A nanobody against a RelE/ParE family toxin

The target was a RelE/ParE family toxin from a type II toxin-antitoxin system of Hyphomicrobiales. The site lay mostly on its helices, with a neighbouring strand and loop at one edge, and presented both nonpolar and charged side chains.

Target sequence: MSERGWRVRLGATAEVDFANILKWTTENFGARQSRVYRDTLVHAIGELANGPDVVGSKARDEIIAGLRTLRVARRGRRGSHFLMYRAAPNSTIEIVRILHDRMDLRRHVPSVPDESTE

Starting nanobody (VHH, 123 residues): QVQLQESGGGLVQPGGSLRLSCAASGDTSDILFVGWYRQAPGHQRELVAVKFRSGFIFYTESVKGRFTISRDNARKMVYLQMNSLKPEDTAVYYCNALSMAFVAGKLVVNDYWGQGTQVTVSS

Co-folded model of the target and the binder:
């Protein structure tokens, strides 16, 4: 187990996804439940600090080379979202989207040439 | 660590305006977003507005067009300009910030809250 780990950050589009999830959960379930789900998302994000190949991660090279997904429903936590991410230079993982599990992944991938070069 | 302190609450008549301020102290470099929540007596705390580090902002429906969140990074201040106030806006307003940082390869998340400032809209 590496003591240094990987750096993980949210891309701009993923921040919008996160914000929309917070808005929706607050409006439908209140602030307390929204914080619980926020913590679930954060927990899944934190597991990527162990590297891009964490248990349950799936390669999605058929969509874009290097793309991976990880369900937020992990270790007894509930959720209906995936983290969509890729490895970037300097042991950095960039989360590019946070999508509902019923969404078509191909339709929600940002354009590769203008995707952040983080 | 970050400490948040609100100010600017008070009593105002319907249709009036108030500007809430939130002073942040400590290391704010890892703040992902800042926001405002409110809680009326007998109600759950509800989201009012959030501003992300990227510049993305959203507002709950009931305040859209009337409230404006802004941030002054140099002064470490977050503001909520509240216009066209209604009695339904009466609540304790809380400043909130979420930080996400990686320390020694582990994610450290802190959820910071101020103590709240009372806003009362009454004739």
């Amino acid at each position: 187990m590496s003591e240094r780990g990987w750096r993980v950050r949210l891309g701009a589009t993923a921040e919008v996804d996160f914000a929309n999830i917070l808005k929706w959960t607050t409006e439908n379930f209140g602030a307390r439940q929204s914080r619980v789900y926020r913590d679930t998302l954060v927990h899944a994000i934190g597991e990527l600090a162990n590297g891009p190949d964490v248990v349950g991660s799936k390669a999605r090279d058929e969509i874009i080379a290097g793309l991976r997904t990880l369900r937020v429903a992990r270790r007894g936590r509930r959720g209906s979202h995936f983290l969509m991410y890729r490895a970037a230079p300097n042991s950095t993982i960039e989360i590019v989207r946070i999508l509902h599990d019923r969404m078509d992944l191909r339709r929600h991938v940002p354009s590769v040439p203008d995707e952040s070069t983080e | 660590q970050v400490q948040l302190q609100e100010s600017g609450g008070g009593l105002v008549q319907p249709g009036g305006s108030l500007r809430l301020s939130c002073a942040a102290s400590g290391d704010t470099s890892d703040i992902l977003f800042v926001g405002w929540y409110r809680q009326a007596p007998g109600h759950q705390r509800e989201l009012v507005a959030v501003k992300f580090r990227s510049g993305f902002i959203f507002y709950t429906e009931s305040v859209k067009g009337r409230f404006t969140i802004s941030r002054d990074n140099a002064r470490k201040m977050v503001y909520l300009q509240m216009n066209s106030l209604k009695p339904e806006d009466t609540a304790v307003y809380y400043c909130n910030a979420l930080s996400m940082a990686f320390v020694a390869g582990k994610l450290v998340v802190n959820d910071y809250w101020g103590q709240g400032t009372q806003v009362t809209v009454s004739s």

Residues were numbered sequentially along each chain, without an antibody numbering scheme. All structures described here, and all gains, losses and ties, were computational estimates rather than measurements. Each candidate was made from the best design so far, called the template, and compared with it.

In the starting model, the nanobody's CDR2 lay along the target's helical stretch from Glu15 to Lys23, while CDR1 touched target Leu10 and Leu22. CDR3 covered the stretch from target Arg38 to Ala49 and reached Val8 on the strand.

With Phe58Leu in place in CDR2, predicted binding rose. The phenylalanine had rested against target Ala19 and Lys23, and the leucine kept both while adding Asn20. A smaller, branched side chain may have fitted the helix surface more easily in this background. The candidate became the template.

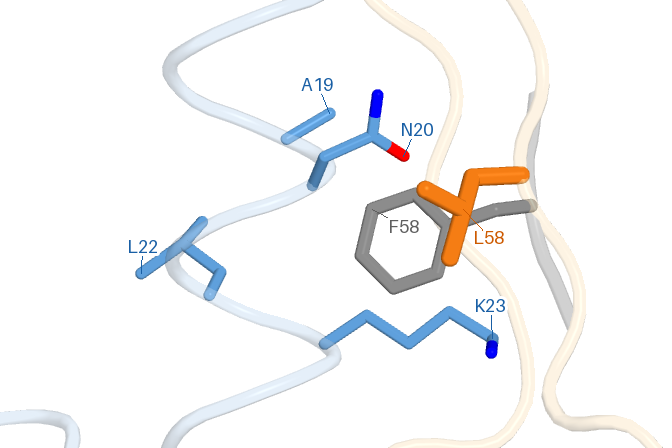
Phe58Leu, with the old side chain in gray, the new one in orange, and target Ala19, Asn20, Leu22 and Lys23 in blue. Here and below, any dashes link polar atoms that lie close in one sampled model; a bond that most other predictions lack is treated as absent in the text.

For Phe33Val in CDR1, the computed consequence for complex formation was a loss. Phe33 had lain against target Leu22, and with valine the nanobody could not be placed reliably on the target. Valine is also hydrophobic but much shorter, so the ring's reach probably mattered. The template kept Phe33.

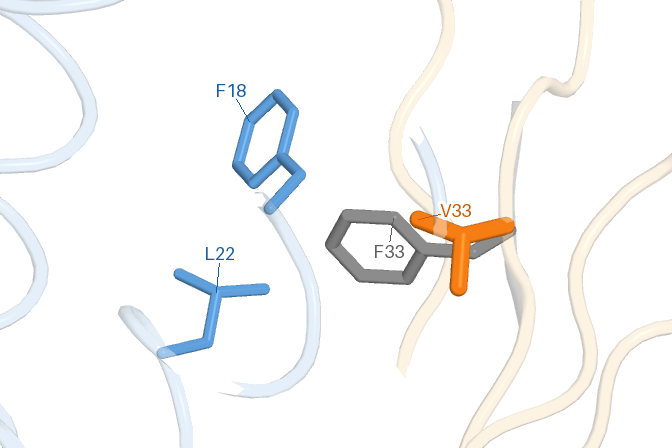
Phe33Val beside target Phe18 and Leu22.

With Leu58Tyr applied, binding was predicted to be reduced. Leucine had touched target Ala19, Asn20 and Lys23, whereas the tyrosine candidate gave no dependable model of the complex. Phenylalanine had already been accommodated here, so the added hydroxyl was a likelier cause than the ring itself, although no contacts were available to confirm this. Leu58 stayed.

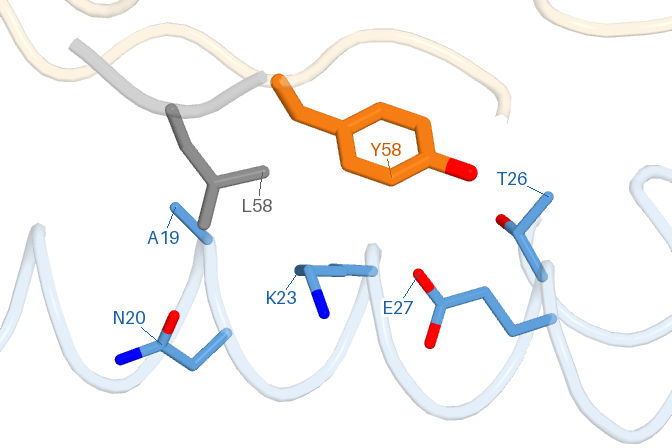
Leu58Tyr with target Ala19, Asn20, Lys23, Thr26 and Glu27.

Scoring placed Leu98Phe, in CDR3, above the template in predicted binding. Leucine had met only target Arg38, while phenylalanine also reached Val42. The broader ring plausibly filled the space between the arginine's side chain and the nonpolar valine. Elsewhere, framework Tyr37 gained a contact with target Ala31, while binder Leu47 lost target Lys23 and binder Leu58 lost target Asn20. Phe98 was carried forward.

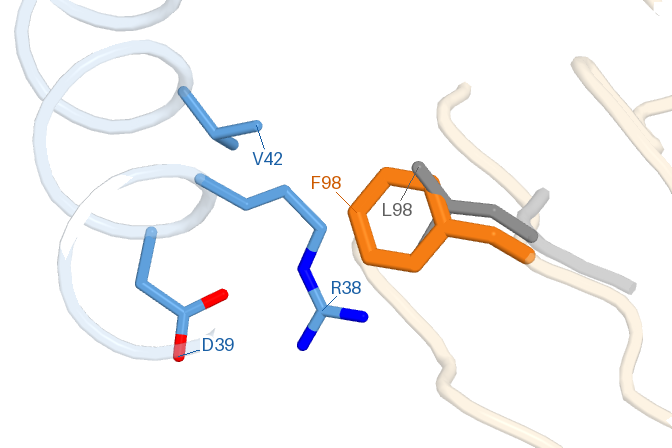
Leu98Phe next to target Arg38, Asp39 and Val42.

With Leu58Ala + Phe98Met in place, modelled binding stayed about level. Alanine gave up target Lys23 and only grazed Ala19, while methionine preserved the contacts with target Arg38 and Val42. The nanobody also shifted: its Phe33 moved from target Leu22 to Phe18, its Tyr37 moved from target Ala31 to Arg35, its Leu32 gained target Val42, and its Leu47 left target Thr26. The new contacts may have offset the lost ones, but the separate effects of the two changes could not be resolved. The template was retained.

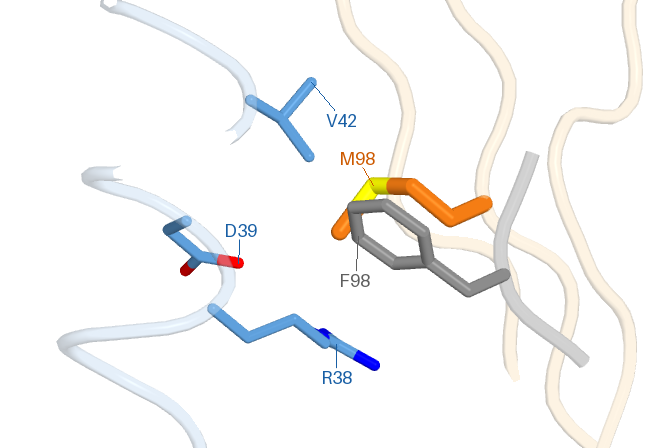
Phe98Met with target Arg38, Asp39 and Val42.

Asp111Tyr in CDR3 brought a large predicted loss in complex formation. The aspartate had formed a salt bridge with target Arg38, and no trustworthy arrangement of the complex emerged with tyrosine. The change removed a negative charge opposite the arginine and added a bulky ring, and either could have contributed. Asp111 was kept.

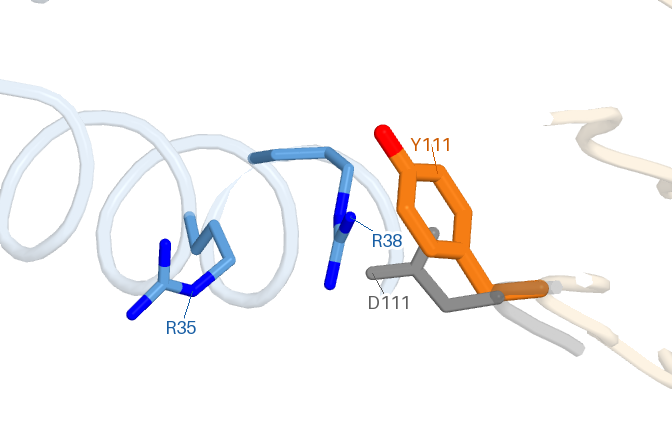
Asp111Tyr near target Arg35 and Arg38.

With Phe102Tyr applied in CDR3, binding was expected to weaken. Both rings sat against target Val8 and Ala49, so the contacts did not explain the difference. One possibility was that the hydroxyl gave up water without finding a hydrogen-bond partner on this nonpolar patch. The change was dropped.

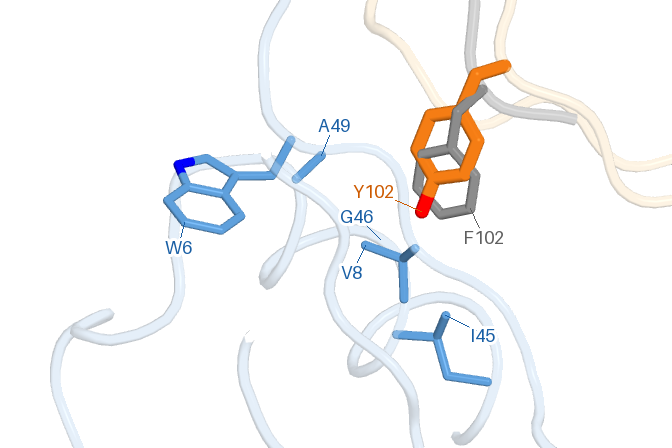
Phe102Tyr among target Trp6, Val8, Ile45, Gly46 and Ala49.

The calculation ranked Gly105Glu, also in CDR3, below the template. Glycine had only brushed target Gly5 and Ala49. Glutamate made fuller contact with Gly5, but binder Tyr37 lost target Ala31. The loop may have depended on glycine's backbone freedom, or the charge may have been poorly placed without a salt-bridge partner. Gly105 remained.

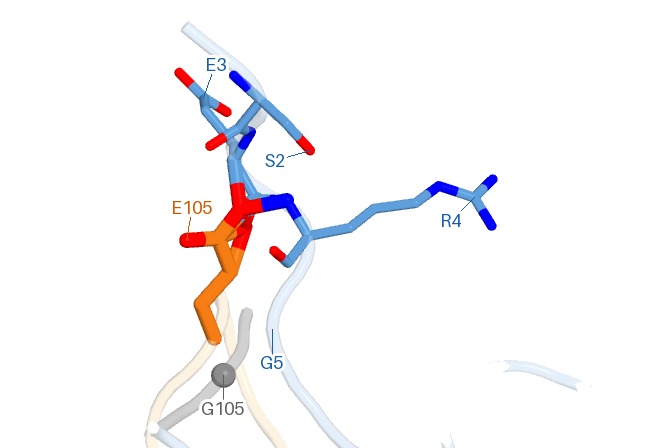
Gly105Glu alongside target Ser2, Glu3, Arg4 and Gly5.

With Leu58Phe + Ala104Gly in place, predicted binding increased. Leu58 had touched target Ala19 and Lys23, and the restored phenylalanine lay against Leu22 and Lys23, a different footing from the one it had at the start. Nearby, binder Ser54 gained packing against target Glu15, and binder Phe56 against target Asn20. Position 104 in CDR3 had no stable target contact as either residue, so any effect there was probably indirect, through the shape of the loop. Neither change could be credited alone, especially as leucine had earlier outranked phenylalanine at position 58. Both entered the template.

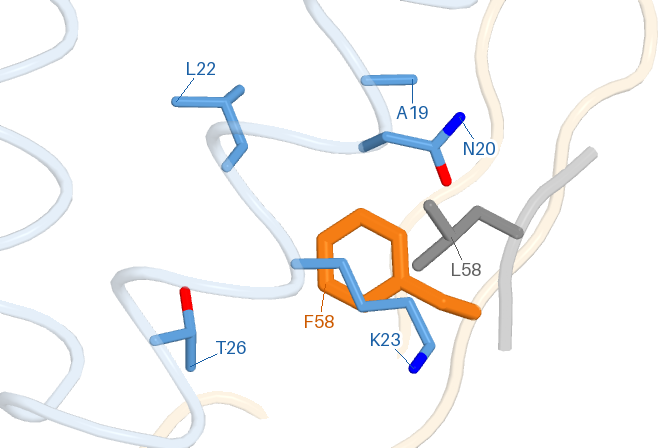
Leu58Phe with target Ala19, Asn20, Leu22, Lys23 and Thr26.

The modelled effect of Arg53Tyr + Phe56Gln, both in CDR2, was a loss in complex formation. Arg53 had made a salt bridge with target Glu15, whereas tyrosine found no lasting contact. Phe56 had covered target Val16, Ala19 and Asn20, of which glutamine kept only Val16. The backbone hydrogen bond between binder Ser54 and target Glu15 also disappeared. Lost charge pairing and reduced nonpolar coverage were both plausible causes, and neither change was kept.

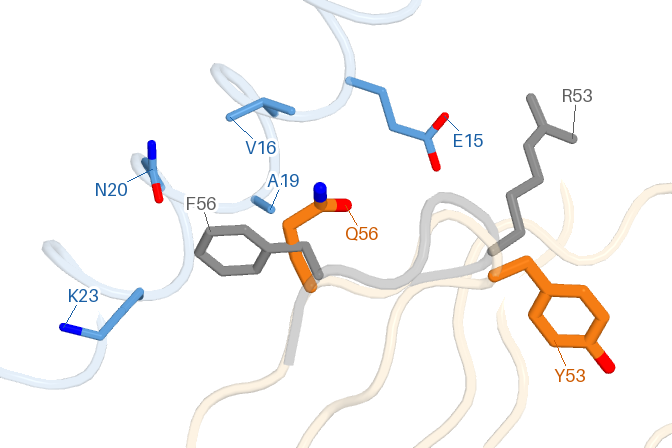
Arg53Tyr + Phe56Gln facing target Glu15, Val16, Ala19, Asn20 and Lys23.

With Leu32His applied in CDR1, computed binding was sharply reduced. Leucine had nestled against target Leu10 and Glu15, where strand and helix lay side by side, and histidine made only glancing contact with them. Binder Val109 also lost target Val42. A flat, polar ring apparently could not replace a branched hydrophobic side chain in this space. The template kept Leu32.

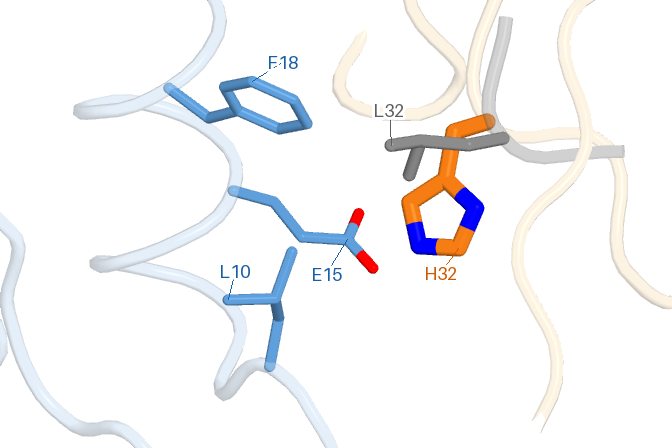
Leu32His beside target Leu10, Glu15 and Phe18.

Scoring put Ser54Gly, in CDR2, ahead of the template in predicted binding. Serine had engaged target Glu15 through packing, a side-chain hydrogen bond and a backbone hydrogen bond. Glycine kept only the backbone bond, so the contacts alone did not account for the gain. Its flexibility may have let the loop make that bond with less strain, and a hydroxyl's hydrogen bond can be worth little when water offers the same. Gly54 was carried forward.

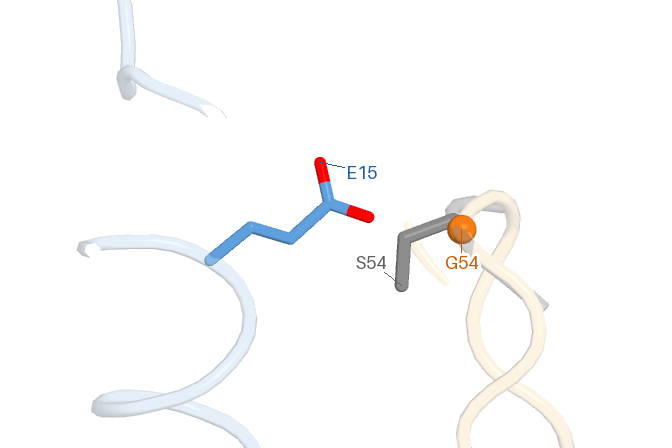
Ser54Gly next to target Glu15.

With Leu107Val in place in CDR3, predicted binding fell. Leucine had spanned target Val42 and Gly46, one helical turn apart, while valine touched only Gly46. Since both side chains are hydrophobic, the shorter reach was the likely cause. Leu107 stayed.

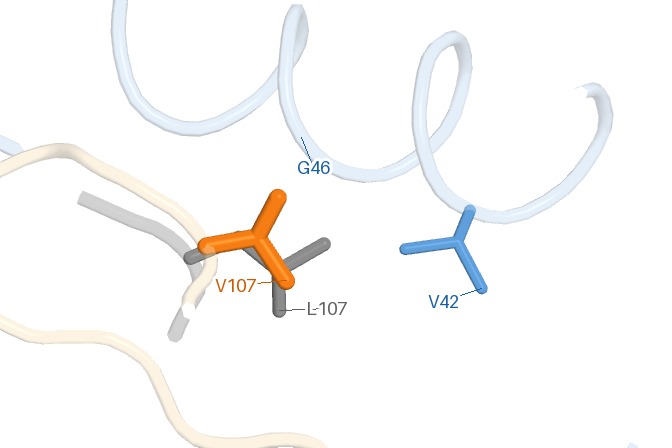
Leu107Val with target Val42 and Gly46.

For Phe98Gly + Lys106Leu, both in CDR3, the computed result was a large loss in complex formation. Phe98 had pressed against target Arg38 and Val42, while Lys106 had scarcely reached target Ala49. The candidate could not be positioned on the target with any certainty. Removal of the ring seemed the more obvious disruption, but the changes were not tested separately, and both were discarded.

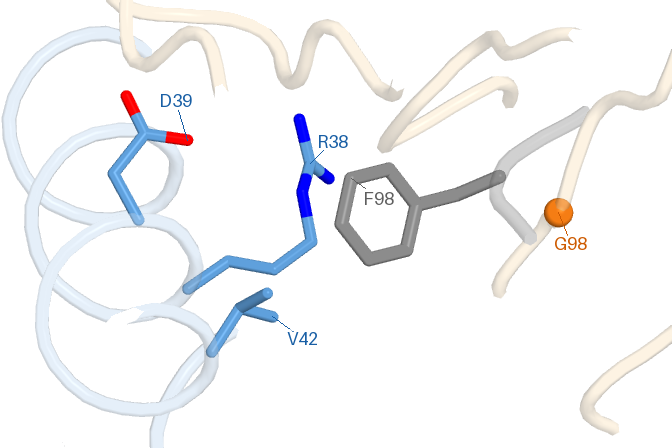
Phe98Gly opposite target Arg38, Asp39 and Val42.

With Phe58Thr applied, binding was predicted to be roughly maintained. Threonine touched target Ala19 in place of the ring's contacts with Leu22 and Lys23. Target Lys23 instead formed a backbone hydrogen bond with binder Tyr59 and a salt bridge with binder Glu61. Meanwhile, target Glu15 lost its packing with binder Leu32 and its salt bridge with binder Arg53, and binder Phe33 left target Arg38. These exchanges appeared to balance, and the template kept Phe58.

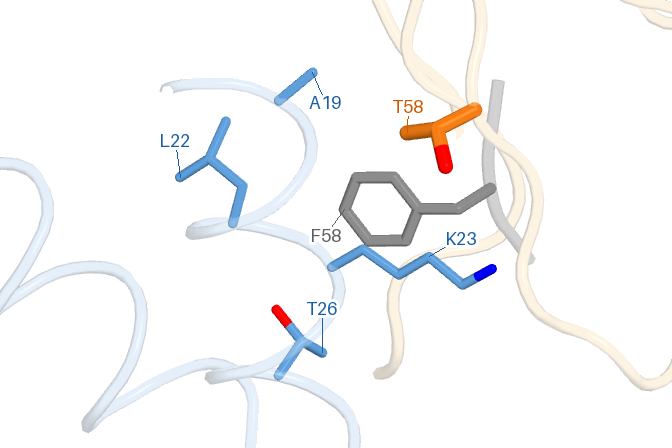
Phe58Thr near target Ala19, Leu22, Lys23 and Thr26.

The prediction placed Phe102Arg far below the template. Phenylalanine had occupied the hydrophobic patch formed by target Val8, Ile45 and Ala49, and arginine yielded no reliable bound structure. Burying a charge there would probably be costly, in keeping with the smaller loss seen for the mildly polar tyrosine. Phe102 was retained.

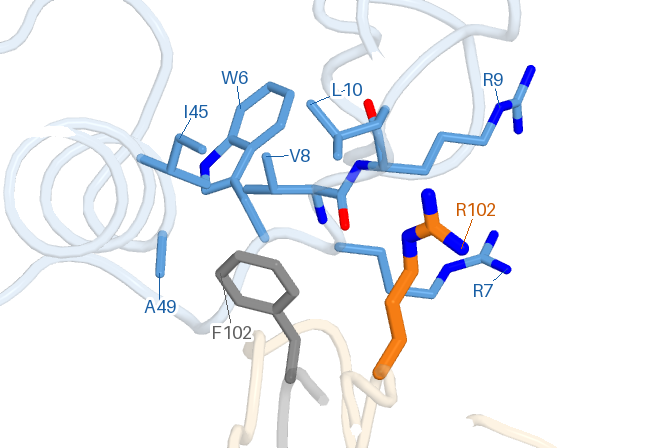
Phe102Arg, overlaid on the template's pose, with target Trp6, Val8, Leu10, Ile45 and Ala49.

The best design overall was the template established by Ser54Gly. It differed from the start by Ser54Gly + Leu98Phe + Ala104Gly, since position 58 had returned to phenylalanine. Its predicted binding was far better than that of the starting nanobody, and its interface was modelled with confidence.

Final sequence: QVQLQESGGGLVQPGGSLRLSCAASGDTSDILFVGWYRQAPGHQRELVAVKFRGGFIFYTESVKGRFTISRDNARKMVYLQMNSLKPEDTAVYYCNAFSMAFVGGKLVVNDYWGQGTQVTVSS

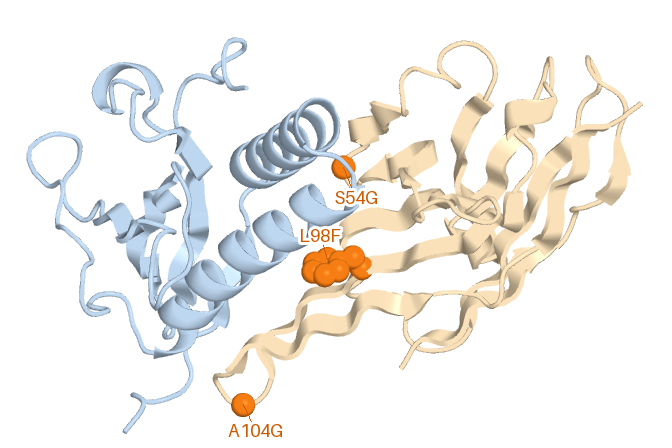
The whole final complex, with the target in pale blue, the nanobody in pale orange, and the side chains that differ from the start as orange spheres.

Taken together, the predictions favored a binder that laid hydrophobic side chains of sufficient length across the target's helices and strand. In CDR3, that meant Phe102 on target Val8, Ile45 and Ala49, Leu107 across target Val42 and Gly46, and a large nonpolar residue at position 98 against target Arg38 and Val42. Phenylalanine outranked leucine there, and methionine held level within a paired change. Binder Met100 and Val109 also met target Val42 but were never varied. In CDR1, the predictions favored Leu32 against target Leu10, Glu15 and Phe18, and Phe33 against target Leu22 and Arg38.

The favored polar contacts centred on target Arg38, paired with the negative charge of binder Asp111, and on target Glu15, held by binder Arg53 and a backbone hydrogen bond from Gly54. Binder Phe52 and Phe56 covered the adjoining helix, although Phe52 was never varied and Arg53 and Phe56 were replaced only together. Position 58 was more permissive, accepting phenylalanine, leucine or threonine depending on the background, but not tyrosine. The predictions weighed against polar or charged replacements at binder positions 32 and 102, shorter side chains at 33 and 107, glutamate at 105, tyrosine at 111, and glycine at 98 combined with leucine at 106.